Q: The target is a nucleotidyltransferase from the Bacteroidota/Chlorobiota group: MDKKYALNIAKRFSAEIKNIISAENVILFGSYAKGNYHKWSDIDIAIIVKNSNFDYFDIYKKLGAITLKLDTRIEPIIMDRTKDYSGFIESIKKEGIVIRS

The starting minibinder is: SSNIIRLIFKGIMSMLYPLPGGDAAKFFDTLSKIMKEYEDPDEILEKIVEYLKERGHEEAAEKAKEIYEEMKRRFN

In silico complex, binder last:
Amino acid sequence: MDKKYALNIAKRFSAEIKNIISAENVILFGSYAKGNYHKWSDIDIAIIVKNSNFDYFDIYKKLGAITLKLDTRIEPIIMDRTKDYSGFIESIKKEGIVIRS
Amino acid sequence: SSNIIRLIFKGIMSMLYPLPGGDAAKFFDTLSKIMKEYEDPDEILEKIVEYLKERGHEEAAEKAKEIYEEMKRRFN
């Protein structure tokens, strides 16, 4: 498995979540974005949202179903862009690969 | 299964994000390491609670416990 595969999976994941959550950005980050991945590395995908006006429990359950369908190494994380006090989202945007903007 | 456990703890991180005075990147990295080292979700939660308490995040540690129990109810 390589970076091209991880990009393809992230794009398919981004398409699958359109009906579940209104993401402002979808960004591949972590080892696959940096190129230091191995066969069993997680596919870290940031889901940047404008606000947290949804049921996190319901959304994560639905995200789980999508990861089972596509690839169980997908590690989705939802982050509210209005609460980026430590700059983690800005770091992800700078160093990651934007799948949807 | 391992996939469900991962989703529970990513949900916990999302709902605790951002930690007051905390380094979100360090929390993400620490959580990732704990989930790779431990398989029992109760033990994973215990380690996360310890991490949060050691850094002065007592309220977040209690919220993590509450979120964990609710996710178990929802995912069962």
């Amino acid at each position: 498995m390589d970076k091209k595969y991880a990009l393809n999976i992230a794009k398919r994941f981004s398409a699958e979540i359109k009906n579940i959550i209104s993401a402002e950005n979808v960004i591949l980050f972590g080892s696959y974005a940096k190129g230091n991945y191995h066969k069993w590395s997680d596919i870290d995908i940031a889901i940047i949202v404008k606000n947290s006006n949804f049921d996190y429990f319901d959304i994560y359950k639905k995200l789980g179903a999508i990861t089972l369908k596509l690839d169980t190494r997908i590690e989705p994380i939802i982050m509210d862009r209005t609460k980026d006090y430590s700059g983690f989202i800005e770091s992800i945007k700078k160093e990651g690969i934007v799948i949807r903007s | 299964s391992s996939n469900i456990i991962r989703l529970i703890f990513k949900g916990i991180m999302s709902m605790l994000y951002p930690l007051p005075g905390g380094d979100a990147a360090k929390f993400f990295d620490t959580l990732s390491k704990i989930m790779k080292e431990y398989e029992d979700p109760d033990e994973i939660l215990e380690k996360i609670v310890e991490y949060l308490k050691e850094r002065g995040h007592e309220e977040a540690a209690e919220k993590a416990k509450e979120i964990y129990e609710e996710m178990k109810r929802r995912f069962n």

A: All structures and binding effects here are computational predictions, with no experimental measurements behind them.

Q: What does F28Y + D29E do to the binder?

A: Predicted affinity rises, and this variant becomes the incumbent. Binder F28, in helix 2, lies against target F29 and F88. Tyrosine keeps both, adds target I77 and hydrogen bonds to target D44, so its ring and hydroxyl each find a partner. Binder position 29 has no lasting contact either way. That points to the tyrosine, though the pose also shifts and neither substitution is isolated.

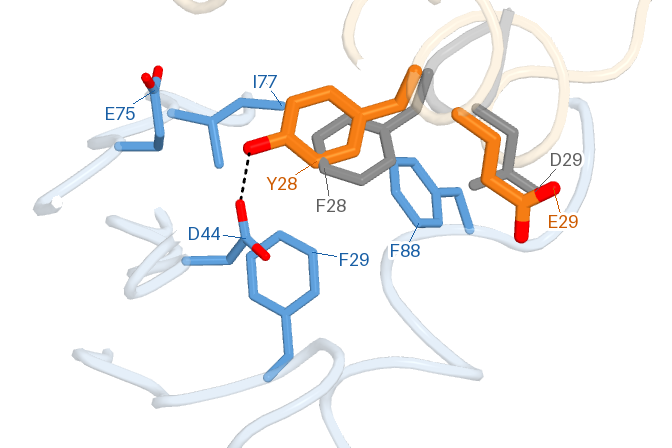
F28Y + D29E near target F29, D44, I77 and F88, with old side chains gray, new ones orange and target residues blue. The close-ups each come from a single predicted structure, whose polar contacts are dashed; some don't hold up in repeat predictions, and the text doesn't count them.

Q: How does L7F + A25E + F75D compare with that?

A: It is far inferior by the score. In the incumbent, L7 of helix 1 meets target G64 and T67, A25 meets target F88, and F75 of helix 4 meets target F57 and K61. The variant has no reliable placement. Extra bulk or two acids at nonpolar contacts could each be responsible.

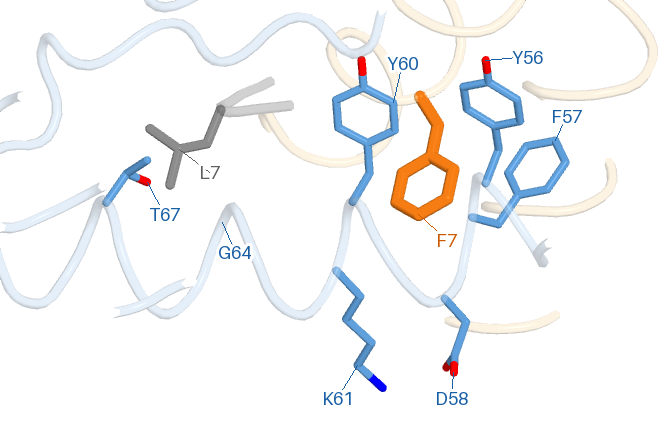
L7F, overlaid on the earlier pose, near target Y60, K61, G64 and T67.

Q: And L7A + I12V?

A: This pair is expected to hurt badly, and again the binding mode is uncertain. Both substitutions shorten helix 1 side chains, L7 facing target G64 and T67, and I12 facing target F57 and Y60. Lost hydrophobic packing is a plausible cause.

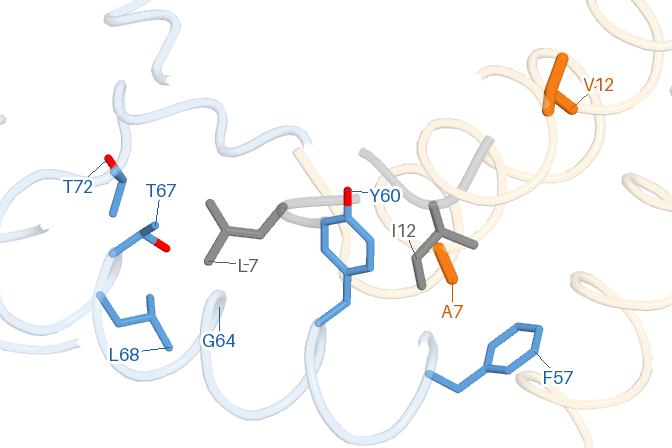
L7A + I12V, overlaid on the earlier pose, near target F57, Y60, G64 and T67.

Q: What happens with I12L + A25D?

A: Predicted affinity falls steeply. Leucine 12 keeps target F57 and trades Y60 for Y56. Aspartate 25 still meets target F88, but puts a charge against an aromatic face, which may be costly. Nearby, binder A24 loses its backbone hydrogen bond to target S86.

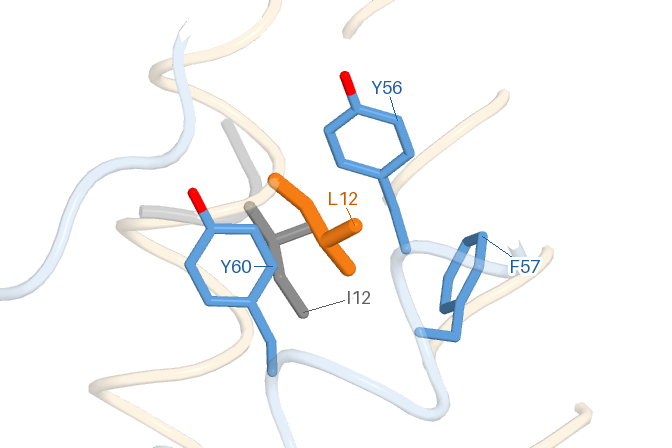
I12L beside target Y56, F57 and Y60.

Q: What about Y28I + F75L?

A: The variant is predicted to be very harmful. Isoleucine 28 retains only target F88, giving up F29, I77 and the hydrogen bond to D44. Leucine 75 leaves target F57 and only grazes K61. The smaller aliphatic side chains seem unable to cover what the rings did.

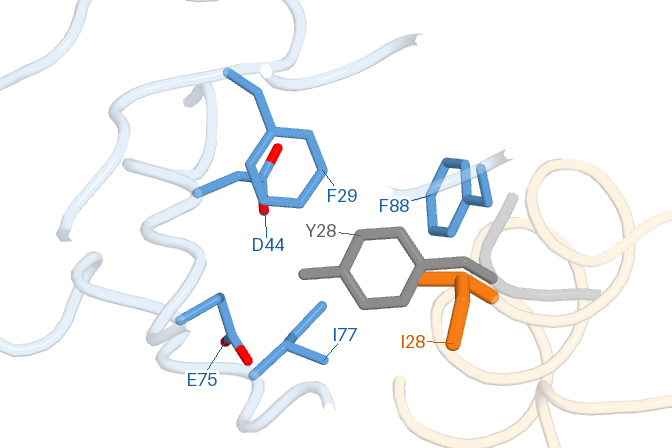
Y28I with target F29, D44, I77 and F88.

Q: How does I12L + P20L + Y28F fare?

A: It is predicted to be harmless but no better, so the incumbent stays. Phenylalanine 28 loses target D44 and F29, yet packs against I77, M79 and F88. Leucine 20 drops the loop proline's contact with target Y85, while leucine 12 adds target Y56. An aromatic ring may be enough at 28, and tolerance of I12L here casts suspicion on A25D earlier.

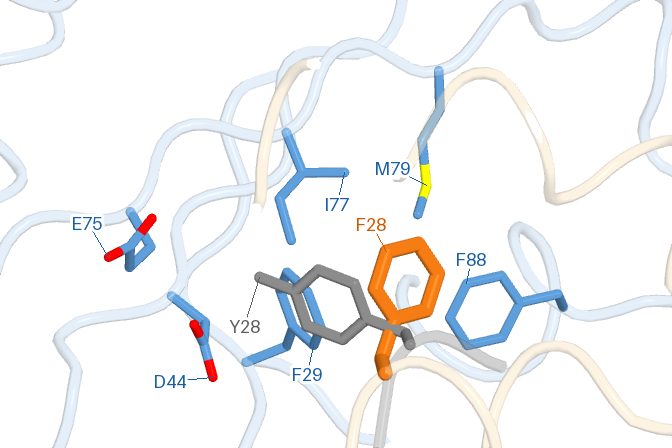
Y28F among target F29, D44, I77, M79 and F88.

Q: What comes of L7M + I44K?

A: The pair is expected to help, and it becomes the incumbent. Where leucine 7 met target G64 and T67, methionine reaches Y60, L63, G64 and P76, its flexible chain apparently fitting this nonpolar patch. Binder N3 gains hydrogen bonds to target T67 and the G64 backbone, though binder I8, G11 and I12 lose contacts. Binder position 44, in helix 3, stays off the interface, so methionine is the likelier contributor.

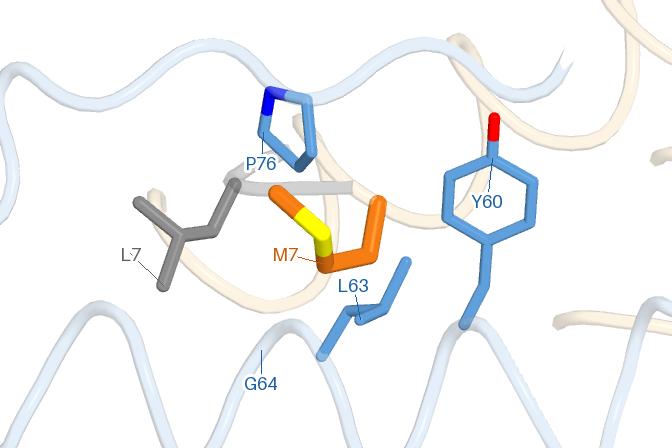
L7M near target Y60, L63, G64 and P76, with the old binder overlaid on the new pose.

Q: Where does L19V + Y28K leave the design?

A: Far inferior by the score. Valine 19, in the loop, picks up target D84 and F88 where leucine only brushed Y85. Lysine 28, however, keeps none of the tyrosine's contacts and forms no salt bridge with target D44. The pose moves and binder N3 loses its hydrogen bonds. A positive charge appears a poor replacement for the ring.

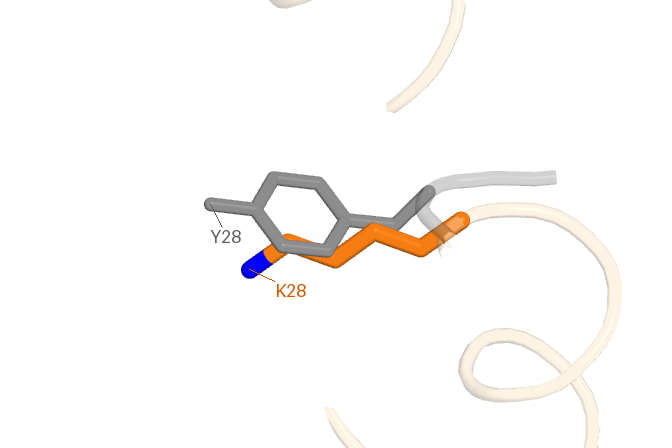
Y28K, with the old binder overlaid on the new pose and no target residue near enough to draw.

Q: What is the effect of Y17V + A25S?

A: Predicted affinity falls sharply. Binder Y17 reaches from the loop to target M79, whereas valine only skims target S86. Serine 25 is left with a faint contact to target F88. Both changes thin the packing in this region, and their shares cannot be separated.

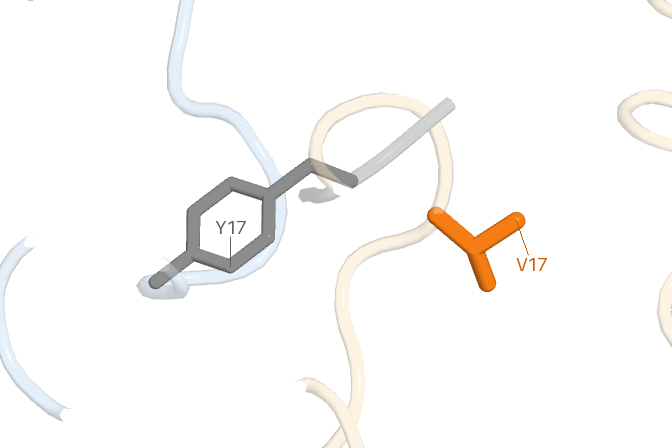
Y17V, with the old binder overlaid on the new pose and no target residue within drawing range.

Q: And N3T + S14W?

A: These are expected to hurt greatly. Threonine 3 loses the asparagine's hydrogen bonds to target G64 and T67 and its packing against L68. Binder S14 sits against target Y56 and Y60, hydrogen bonding to Y60 and the I78 backbone, while tryptophan merely brushes I78. The site probably suits a small hydroxyl and lacks room for a large ring.

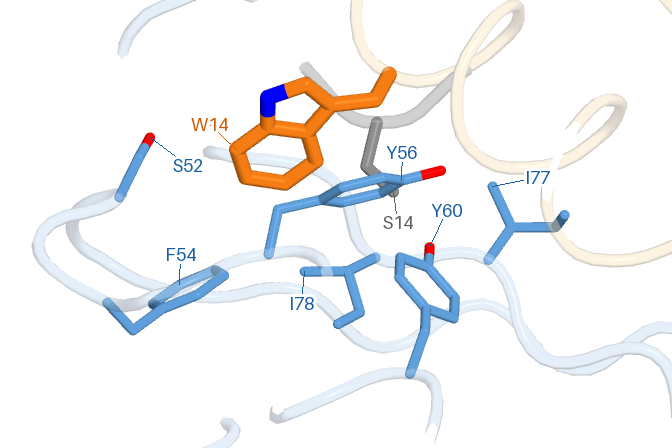
S14W near target Y56, Y60, I77 and I78.

Q: How does M13A + I67T do?

A: It is inferior by the score. Methionine 13 rests on target I77, which alanine hardly reaches. Threonine 67, in binder helix 4, makes firmer contact with target F57 than isoleucine did, but that does not appear to offset the hydrophobic packing lost at 13.

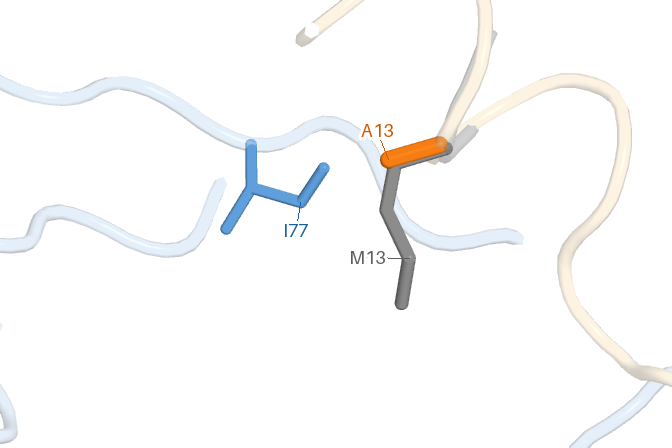
M13A beside target I77.

Q: What about K10F + M13V + D23Y?

A: Predicted affinity falls a long way. Phenylalanine 10 adds packing against target P76 and I77 but gives up the lysine's salt bridge to E75. Valine 13 still meets target I77, and position 23 remains marginal near target S86. Leaving the target's acid beside a ring, without that positive partner, may outweigh the added contact.

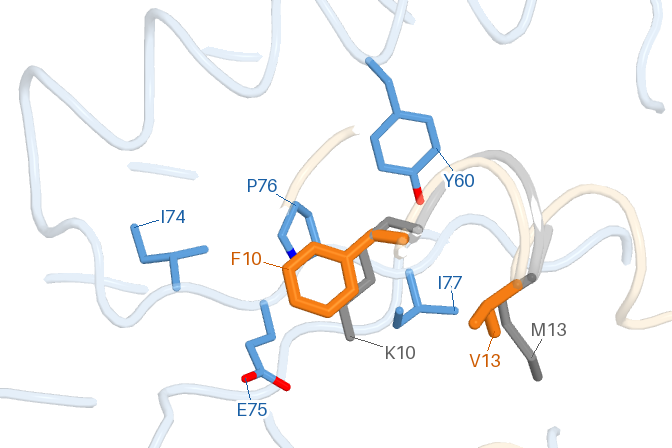
K10F + M13V near target Y60, E75, P76 and I77.

Q: What does M13F + A25G + S32N do?

A: It is predicted to be helpful and takes over as the incumbent. Phenylalanine 13 extends the methionine's contact with target I77 to M79 and F88, a hydrophobic cluster well suited to a broad ring. Glycine 25 loosens its contact with target F88, and position 32 has no persistent contact before or after. The ring is the most plausible source of the gain, though it is not tested alone.

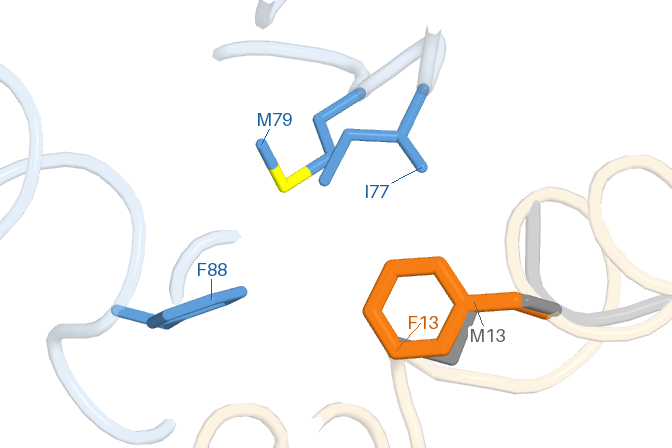
M13F with target I77, M79 and F88.

Q: How does M71A + F75M compare?

A: It is predicted to be strongly harmful. Binder M71 covers target F57 and Y60, but alanine only grazes F57. Methionine 75 keeps neither of the phenylalanine's contacts with target Y60 and K61, and binder R74 loses its backbone hydrogen bond to K61. Helix 4 seems to need bulk against this face.

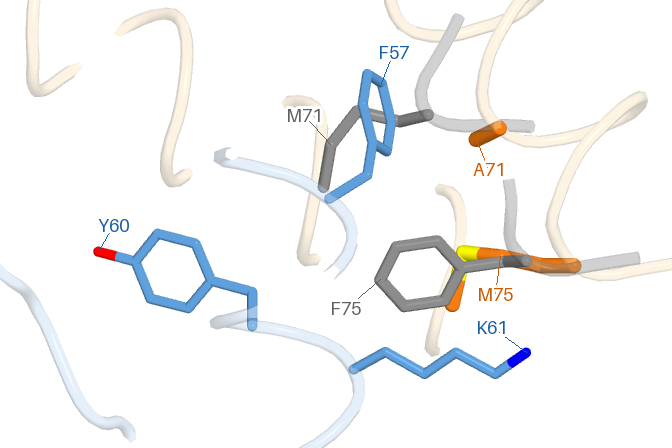
M71A + F75M near target F57, Y60 and K61.

Q: And M7H + F13L?

A: The result is much inferior by the score. Histidine 7 hydrogen bonds to target E75 and keeps P76, but abandons Y60, L63 and G64. Leucine 13 holds none of the phenylalanine's contacts with target I77, M79 and F88. One new polar interaction apparently cannot repay packing lost at both sites.

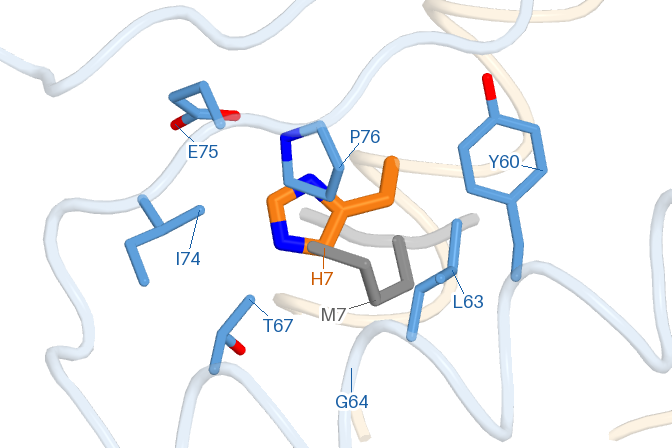
M7H near target Y60, L63, G64, E75 and P76.

Q: What happens with G11I + Y28F?

A: Predicted affinity falls markedly. Glycine 11, in helix 1, lies just against target Y60, while isoleucine meets F57 in a displaced pose that breaks the contacts of binder N3. Phenylalanine 28 loses target F29, F88 and the hydrogen bond to D44. Since Y28F was tolerated in an earlier combination, crowding at 11 is the stronger suspect.

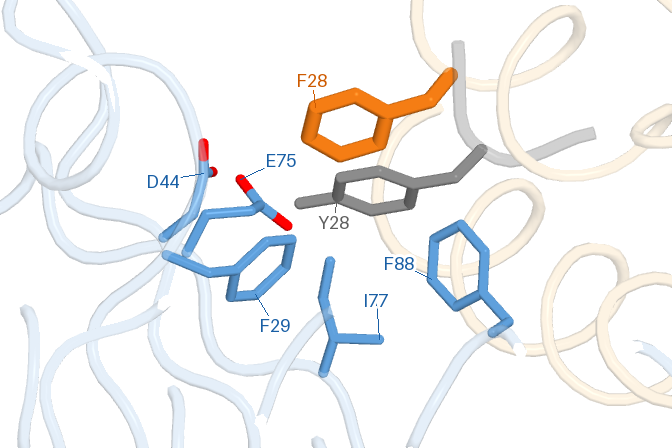
Y28F near target F29, D44, I77 and F88.

Q: How does R6V + G11Y fare?

A: It is expected to hurt severely. Valine 6 cannot make the arginine's salt bridge to target E75 or its hydrogen bonds to the T72 and I74 backbone. Tyrosine 11 reaches target F54, Y56, Y60 and I78, yet the pose again moves and binder N3 disengages. Bulk at 11 may push helix 1 out of place, however much it touches.

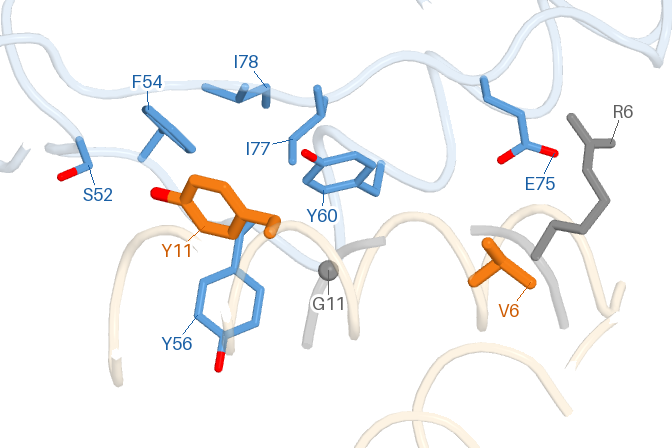
R6V + G11Y near target F54, Y56, Y60, E75 and I78.

Q: What about Y17F + F75L?

A: This variant is far inferior by the score. Binder Y17 packs against target M79 and hydrogen bonds to the backbone of D80 and K83. Phenylalanine, lacking the hydroxyl, loses all of this and only brushes target S86. Leucine 75 keeps target K61 but loses Y60, and the binder changes position. Either substitution could be responsible.

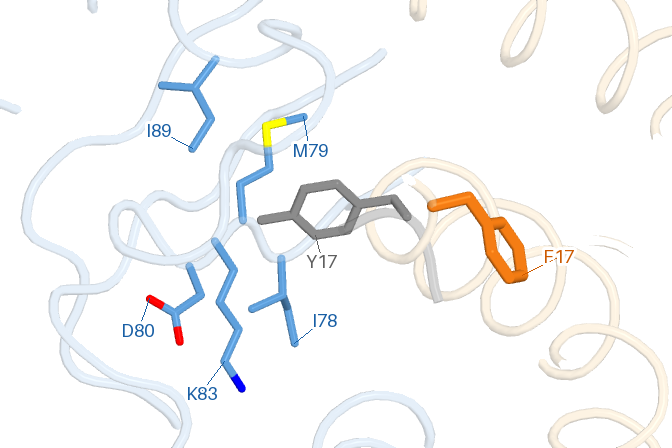
Y17F near target M79, D80 and K83.

Q: Which design is best overall?

A: The one carrying L7M + M13F + A25G + F28Y + D29E + S32N + I44K, which is far superior to the start by the score and has a confidently predicted interface.

Its sequence is: SSNIIRMIFKGIFSMLYPLPGGDAGKFYETLNKIMKEYEDPDEKLEKIVEYLKERGHEEAAEKAKEIYEEMKRRFN

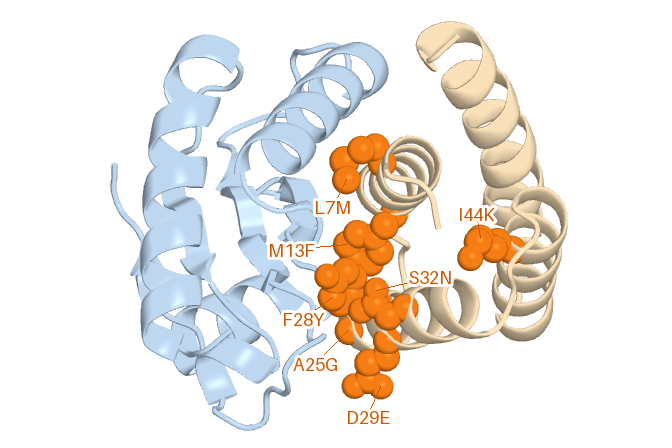
The final complex, with the target pale blue, the binder pale orange and side chains that differ from the start as orange spheres.

Q: What does this target want from a binder?

A: The predictions favor covering two hydrophobic regions, though the role of each position is inferred from combined substitutions. Target I77, M79 and F88 suit aromatic rings at binder 13 and 28, with tyrosine at 28 also bonding to target D44. The face around target F57, Y60 and G64 suits flexible methionine at binder 7 and the bulky M71 and F75 of helix 4.

Polar contacts frame that packing. The predictions favor binder N3 by target G64 and T67, positive R6 and K10 by target E75, a small S14 hydroxyl by target Y60 and I78, and Y17 reaching the backbone of target D80 and K83.

They disfavor large side chains at binder 11 and 14, acids at 25, removal of the charges facing target E75, and smaller or nonaromatic replacements for the rings at 13, 17, 28 and 75. Added contact tends not to pay when it costs a polar anchor or unseats helix 1.